Interviewer: This site on the Faecalicoccus response regulator NasT mixes hydrophobic side chains, exposed backbone and a long helix rich in charges. How does a 68-residue minibinder match such varied chemistry?

The target is: MPEALQISVSSAQEAQTYLRQQVFDLCVIQLPLPDEFGIRFARQCATQYPIGVLLLSKKETYDQIAYQVKEDGIFVLGLPCSKEIIYQALRCLHASCLQVQKANLQIQKLRRRIREDRLIYQAKLILIEQYHWSEEKAHHYIEQLSMNSSQKKAAVAQMIVDKSMIET

The starting binder is: SDEEEEREEERREIRRIFRRAMRDVRELLREAERELEEGPNPDVEALIDMAERRIRILEEREEEAARL

A model of the two together, with the target as the first chain:
């Protein structure tokens, strides 16, 4: 058993209230929930929050539920099931979800950098075409404008691109 | 260019993170496989299957990130 804080709730609506207010590592859902069956809520948790999701179902419905969520990265176990097996599933979720959270942050950083570099390139092309400047001069103009306005080069580039779209 | 080197370094960091995640899941998978040596257990088999699917998802995510 992990030595973590646990909060027990009786409905999907109550669980969402806590999820909006606090950061959790893991979410265990015993199906069915009283206010909805729970698969939609489980998918919502897995996509909306950086949280590992484990569903506990009856053995009779296990195969159907496992098939429904197999591409979502959600774990499913059929009850009755030993505490040791549940703990092992949670260890697996916790380990992989933590690293996926780190990777997602780095992916967002990389996507932002790619978008910013493309934007600066677009702005340079506009300046070169409009003023017949060299690439070097367009580059220095964007740097100068960024410094003089105390804005990032990508923000200045966005303004250049936006102004060109209006004028055309 | 310096910008391309920075992006490539970020790709390598992302790759290392996914590789670490897969290594950690594989270690838990090996623990579960050792439990099966003591006899069949459908719940342990389900855990193994889920861990294997998790690894495939991580591999796909790593490949997607490599194409950025």
């Amino acid at each position: 058993m992990p030595e973590a804080l646990q909060i027990s709730v009786s409905s999907a609506q109550e669980a969402q209230t806590y999820l909006r207010q606090q950061v959790f590592d893991l979410c265990v859902i015993q199906l069915p929930l009283p206010d909805e069956f729970g698969i939609r809520f489980a998918r919502q948790c897995a996509t909306q929050y950086p949280i590992g999701v484990l569903l506990l179902s009856k053995k009779e419905t296990y195969d159907q539920i496992a098939y429904q969520v197999k591409e979502d990265g959600i774990f499913v176990l059929g009850l009755p099931c030993s505490k040791e097996i549940i703990y092992q599933a949670l260890r697996c979720l916790h380990a992989s979800c933590l690293q996926v959270q780190k990777a997602n942050l780095q992916i967002q950083k990389l996507r932002r950098r790619i978008r910013e570099d493309r934007l600066i390139y677009q702005a340079k092309l506009i300046l070169i075409e409009q003023y017949h400047w060299s690439e070097e001069k367009a580059h220095h103009y964007i740097e100068q404008l960024s410094m003089n306005s105390s804005q990032k080069k990508a923000a200045v580039a966005q303004m250049i691109v936006d102004k060109s779209m209006i004028e055309t | 260019s310096d910008e391309e080197e920075e992006r490539e370094e970020e790709r390598r960091e992302i790759r290392r993170i996914f590789r670490r995640a897969m290594r950690d899941v594989r270690e838990l998978l090996r623990e579960a496989e050792r439990e099966l040596e003591e006899g069949p257990n459908p719940d342990v088999e389900a855990l193994i299957d889920m861990a294997e699917r998790r690894i495939r998802i991580l591999e796909e995510r790593e490949e997607e990130a490599a194409r950025l």

Designer: It lays two helices across the site. The structures and binding outcomes here are all computed predictions, not measurements. Each variant makes swaps in the template, the best binder so far, and is compared with it.

Interviewer: Take Glu3Arg + Glu10Lys. Binder Glu3 grazes target Asp117, while Glu10 rests on target Leu110 and forms a salt bridge with Arg113.

Designer: The pair is predicted to be harmless, with no gain, so the template stays. Arg3 bridges to target Asp117 but sits near the like charge of Lys153. Lys10 trades its bridge for a hydrogen bond to target Gln106. Gains and losses may cancel.

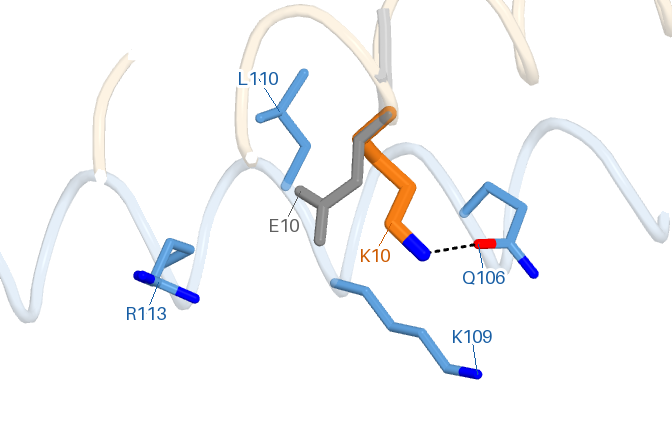
Glu10Lys beside target Gln106, Leu110 and Arg113, with the old side chain gray, the new one orange and target residues blue. Dashes in these pictures mark polar contacts in a single prediction; the text follows the consensus of the predictions, so the two can differ.

Interviewer: What about Leu68Lys? That leucine ends the binder and lies against target Leu110 and Arg111.

Designer: Predicted binding is far weaker, and the binder has no reliable placement. The leucine probably covers a hydrophobic patch that suits a charged amine poorly.

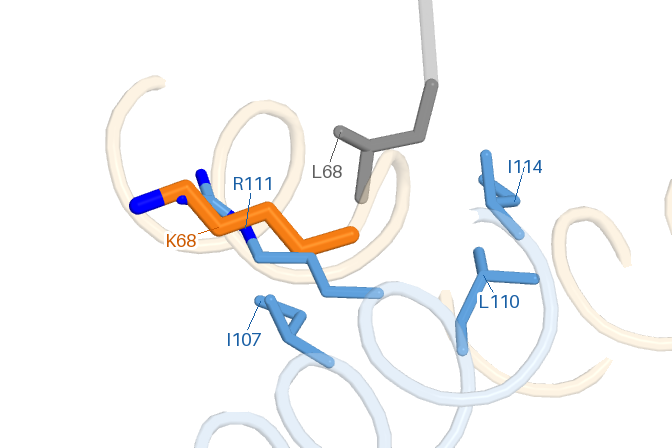
Leu68Lys, overlaid on the template's pose, near target Ile107, Leu110, Arg111 and Ile114.

Interviewer: Glu33Arg + Leu68Ala changes the same leucine, plus a first-helix glutamate with no steady target contact.

Designer: This variant is predicted to bind much worse, and its position is uncertain. Neither swap is isolated, but together with the lysine result it suggests that the leucine's nonpolar bulk matters.

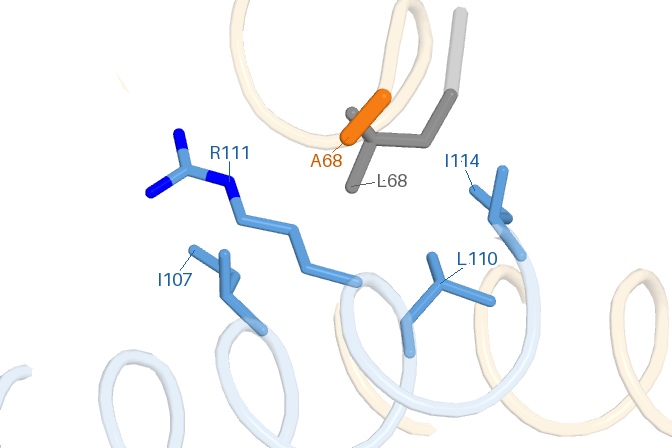
Leu68Ala near target Ile107, Leu110, Arg111 and Ile114.

Interviewer: And Ile17Asp + Glu31Asn, in the first helix? Ile17 touches target Gln99, Lys102 and Ala103, and Glu31 pairs with target Arg91.

Designer: Together they are predicted to be harmful. Asp17 gains a salt bridge to target Lys102 but leaves Gln99, and binder Asn31 holds nothing steadily. Lost nonpolar contact or the missing bridge to target Arg91 could be responsible.

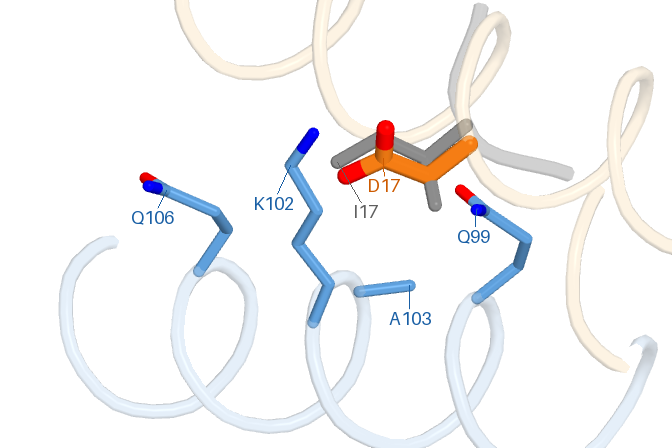
Ile17Asp among target Gln99, Lys102, Ala103 and Gln106.

Interviewer: In the second helix, binder Asp43 bridges to target Lys59 and touches Cys81 and Ile85. What does Asp43Asn do?

Designer: Predicted binding is about the same. Asn43 loses the bridge, but touches target Leu77 and hydrogen-bonds to the backbone of Gly78 and Pro80, which plausibly compensates.

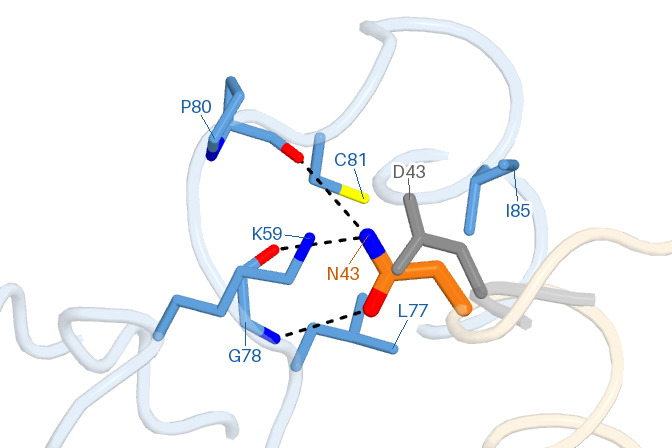
Asp43Asn with target Lys59, Leu77, Gly78 and Pro80.

Interviewer: Consider Met50Phe + Arg54Tyr. Met50 lies on the target strand at Phe75, Val76 and Leu77. Arg54 hydrogen-bonds to target Ser96 and the Gly73 backbone.

Designer: That combination is predicted to bind worse. Phe50 keeps target Phe75 but exchanges the rest of the strand for Ala89 and Cys92. Tyr54 holds target Ser96 and loses Gly73. Either ring may fit less well than the flexible chain it replaces.

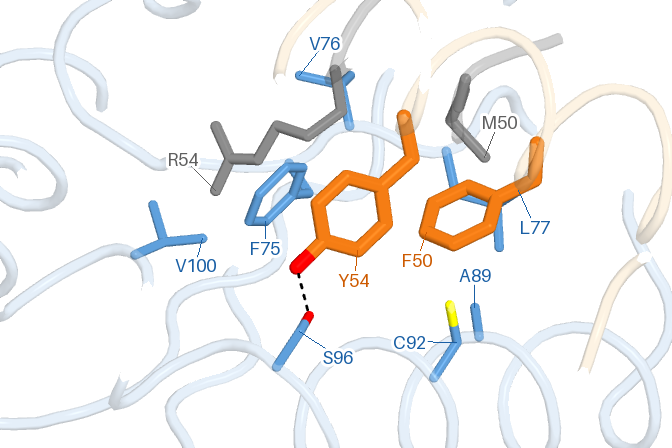
Met50Phe + Arg54Tyr with target Phe75, Val76, Ala89, Cys92 and Ser96.

Interviewer: How about Arg53Asp, reversing a charge that leans on target Lys70?

Designer: It is predicted to be harmless. Asp53 has no lasting target contact, so the arginine's touch seems dispensable.

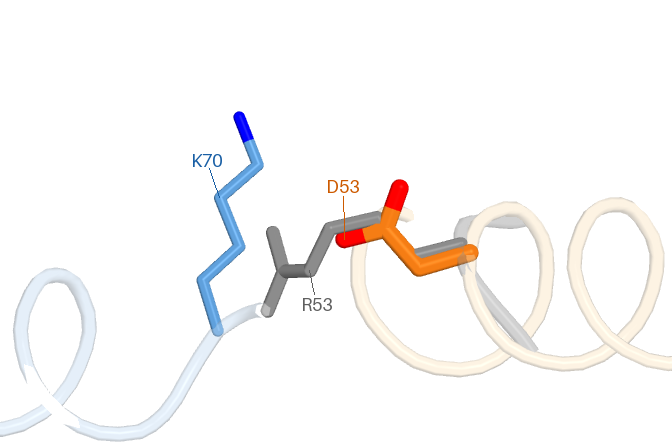
Arg53Asp beside target Lys70.

Interviewer: And Val25Arg? This first-helix valine sits against target Cys92.

Designer: The swap is predicted to be very harmful. No dependable pose emerges, but a long, charged side chain probably cannot fit this largely nonpolar spot.

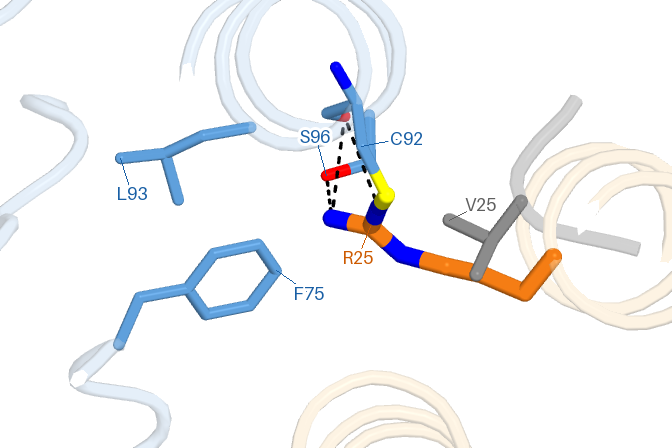
Val25Arg near target Phe75, Cys92, Leu93 and Ser96.

Interviewer: What of Ile17Tyr + Val44Leu? Ile17 meets target Gln99, Lys102 and Ala103, while Val44 only brushes target Ile85.

Designer: Predicted binding is stronger, and this becomes the template. Tyr17 keeps those partners and adds target Gln106, while Leu44 makes only faint contact. The ring may cover more of the target helix, though neither swap can be credited alone.

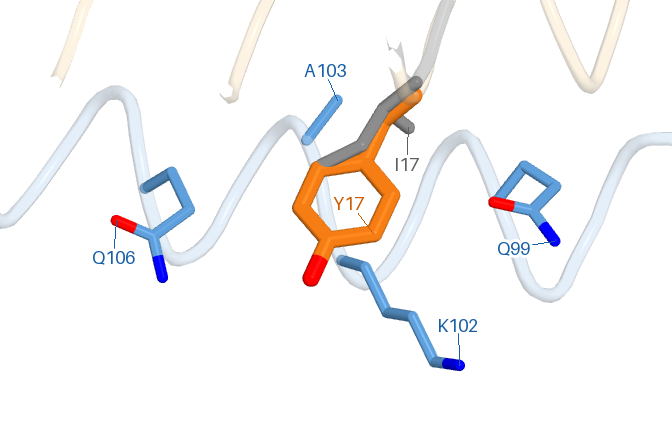
Ile17Tyr among target Gln99, Lys102, Ala103 and Gln106.

Interviewer: Met50Gln + Arg61Lys changes the methionine on the target strand and an arginine that hydrogen-bonds to target Asn104.

Designer: Predicted binding is essentially unchanged. Lys61 loses that bond, but Gln50 still touches target Phe75 and hydrogen-bonds to Tyr62 and the Val76 backbone. A polar residue seems acceptable there when it finds partners.

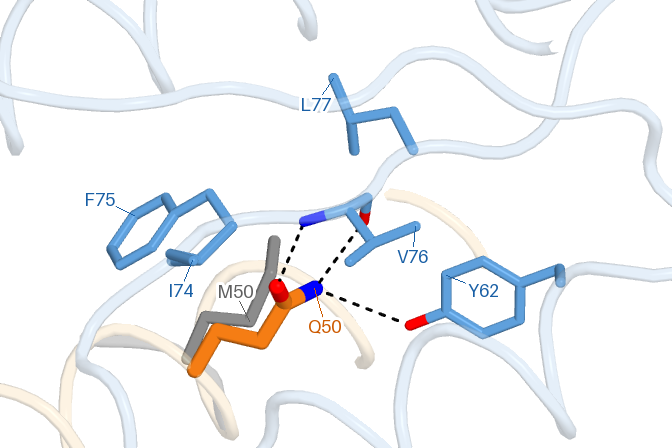
Met50Gln with target Tyr62, Phe75 and Val76.

Interviewer: What happens with Asp43Phe + Ala51Glu? Asp43 has its bridge to target Lys59, and Ala51, on the same binder helix, just reaches target Phe75 and Cys92.

Designer: The variant is predicted to bind far worse, with no trustworthy pose. Phenylalanine cannot keep the bridge, and glutamate may bury a charge against nonpolar surface. Either could contribute.

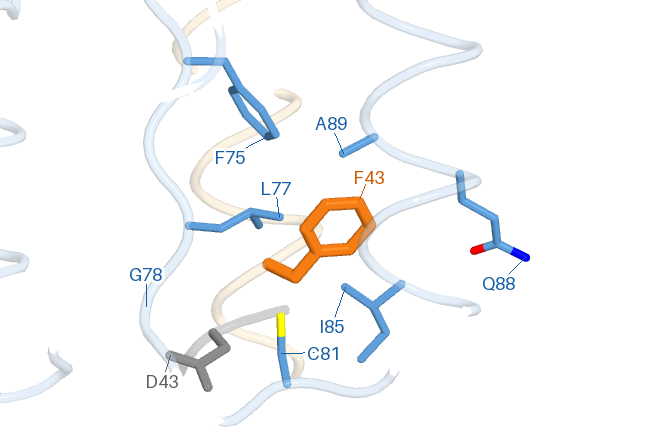
Asp43Phe near target Leu77, Gly78, Cys81 and Ile85.

Interviewer: And Asp43Glu + Ala51Arg, at those same positions?

Designer: Predicted binding is much weaker here too, and the placement is unresolved. Since Glu43 preserves the charge, suspicion falls on crowding by Arg51, though the longer glutamate is not cleared.

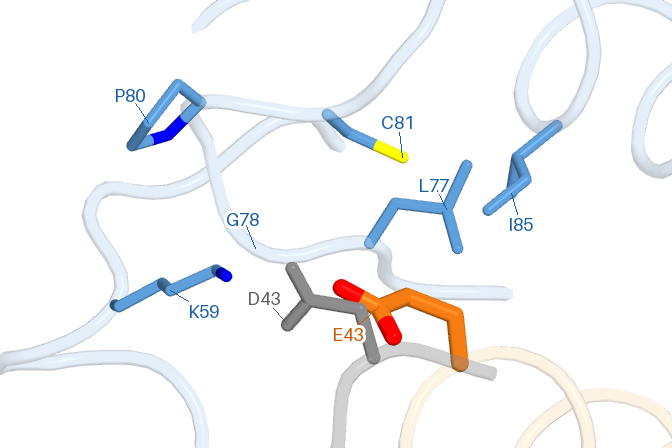
Asp43Glu near target Lys59, Cys81 and Ile85.

Interviewer: What does Ala51Trp do alone, given that alanine's light contact?

Designer: It is predicted to be harmful. Trp51 presses against target Phe75, Gln88 and Cys92, while binder Glu35 and Leu47 lose target Gln88. The bulk probably disturbs its neighbours, so light contact need not mean spare room.

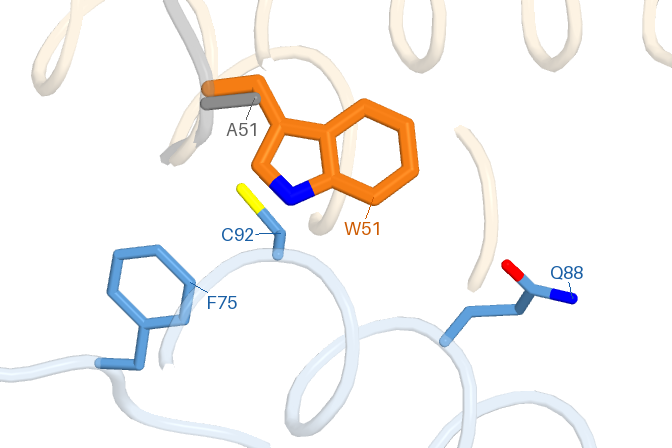
Ala51Trp with target Phe75, Gln88 and Cys92.

Interviewer: How about Arg54Val? In this template, the arginine lies on target Phe75 and bonds to Gly73 and Ser96.

Designer: Predicted binding is weaker. Val54 still touches target Phe75 but makes neither hydrogen bond. Tyrosine also loses target Gly73, so arginine's reach and hydrogen-bond donors appear valuable.

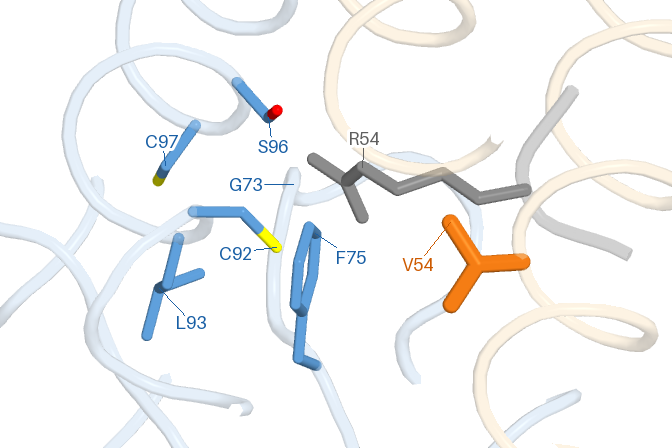
Arg54Val with target Gly73, Phe75 and Ser96.

Interviewer: Take Glu10Met + Ile57Tyr. Glu10 contacts target Leu110 and Arg113, and Ile57 skims the target loop at Lys70, Glu71 and Gly73.

Designer: The pair is predicted to be helpful, and both swaps join the template. Met10 gives up the salt bridge and lies against target Lys109 and Leu110. Tyr57 settles on target Glu71, Asp72 and Gly73. Closer packing at either position could explain the gain.

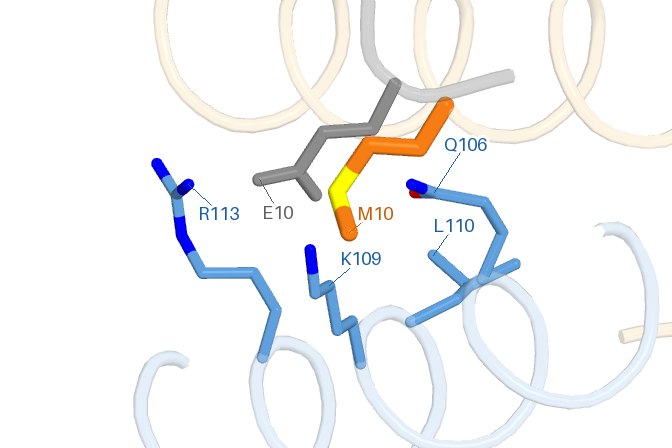
Glu10Met beside target Lys109, Leu110 and Arg113.

Interviewer: And Gly39Glu + Glu60Arg? Gly39, in the binder's loop, has no steady partner, while Glu60 sits near the like charge of target Glu71.

Designer: They are predicted to be harmless, and neither is kept. Glu39 stays free, while Arg60 bridges to target Glu71 and bonds to the Lys70 backbone. These favorable-looking contacts don't explain the lack of gain.

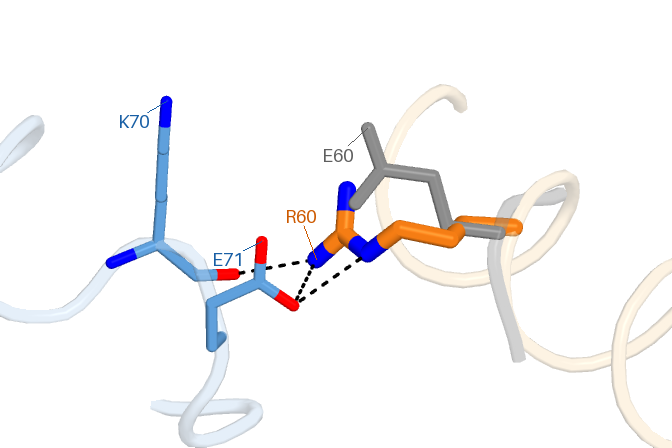
Glu60Arg beside target Lys70 and Glu71.

Interviewer: Binder Glu3 now rests against target Asp117. What about Glu3Lys?

Designer: Predicted binding holds level, so the template stands. Lys3 forms a salt bridge with target Asp117, but such pairs often add little where water competes for them.

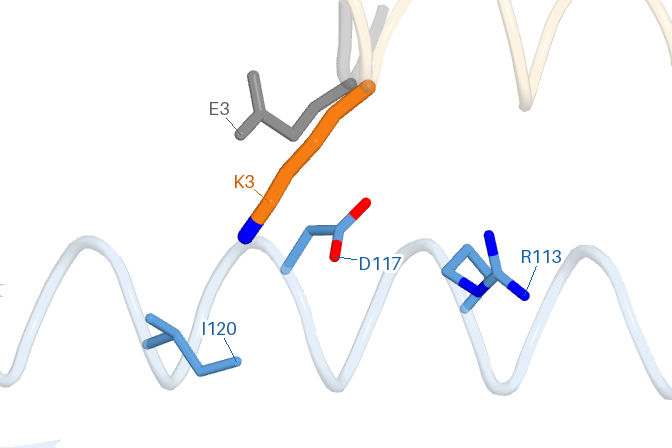
Glu3Lys near target Arg113, Asp117 and Ile120.

Interviewer: Consider Ala21Trp + Met50Tyr. Ala21 touches target Gln99, and Met50 now touches target Phe75 and Ala89.

Designer: This is predicted to bind far worse. Trp21 reaches target Gln99 and Val100. Tyr50 meets target Phe75, Cys92 and Leu93 and bonds to the Gly73 backbone, while binder Leu47 loses target Ile85. One or both rings may be too large for the helices to seat well.

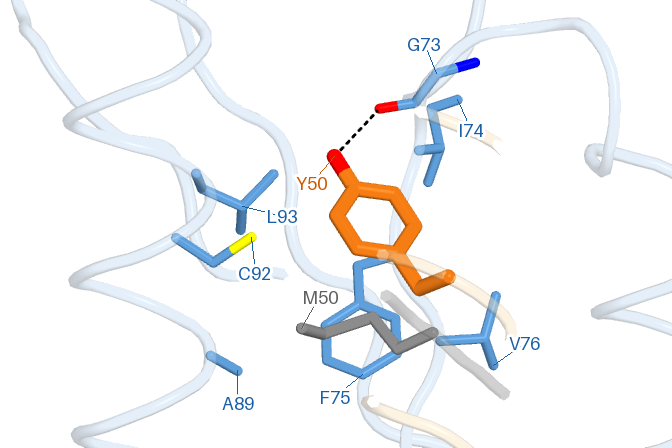
Met50Tyr with target Gly73, Phe75, Cys92 and Leu93.

Interviewer: And Met50Ser, replacing that same methionine by itself?

Designer: It is predicted to bind better, and it becomes the template. Ser50 keeps target Phe75 and hydrogen-bonds to the Val76 backbone, while binder Leu28 gains target Phe75 and Gln88. Glutamine makes that backbone bond too, in a pair with no gain, so serine's small size probably matters, perhaps by letting the helices sit closer.

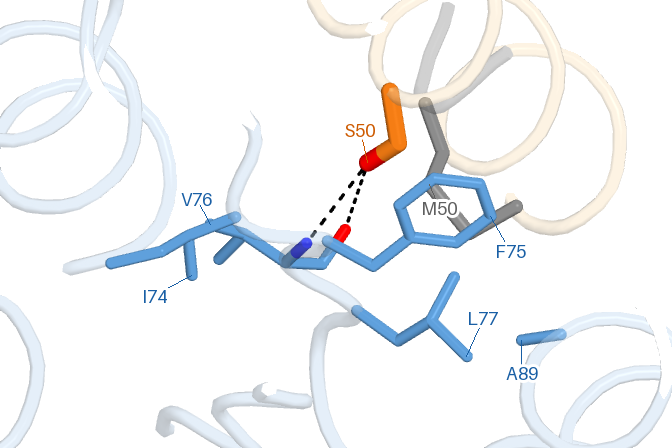
Met50Ser with target Phe75, Val76 and Ala89.

Interviewer: Which design comes out best overall?

Designer: The one carrying Glu10Met + Ile17Tyr + Val44Leu + Met50Ser + Ile57Tyr. Its predicted binding is far stronger than the starting binder's, and its interface is modelled with confidence.

Its sequence is: SDEEEEREEMRREIRRYFRRAMRDVRELLREAERELEEGPNPDLEALIDSAERRIRYLEEREEEAARL

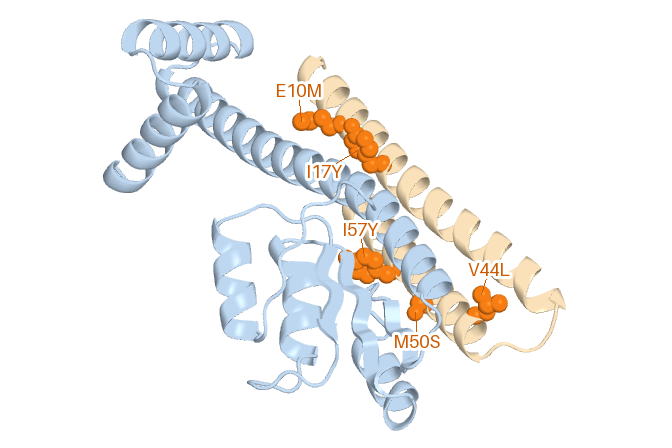
The whole final complex, with the target pale blue, the binder pale orange and side chains that differ from the start as orange spheres.

Interviewer: So what does this target want from a binder?

Designer: Along the target's long helix, from Ala103 to Leu110, the predictions favor nonpolar and aromatic cover, supplied by binder Met10, Ile14, Tyr17, Phe18 and Leu68. Around target Phe75 and Cys92, they favor a close fit from binder Val25, Leu28 and Leu47, with small residues at 50 and 51. Binder Ser50 and Arg54 hydrogen-bond to the target backbone, Tyr57 covers the neighbouring target loop, and position 43 accepts aspartate or asparagine. The support for Met10, Tyr17, Leu44 and Tyr57 comes only from paired swaps.

The predictions disfavor lysine in place of binder Leu68, arginine at 25, bulk at 51 and the loss of Arg54. With less certainty, they also argue against large rings at 21 and 50. New salt bridges from binder positions 3 and 60 bring no clear predicted gain, so a close fit appears to matter more than added charge pairs at the edges.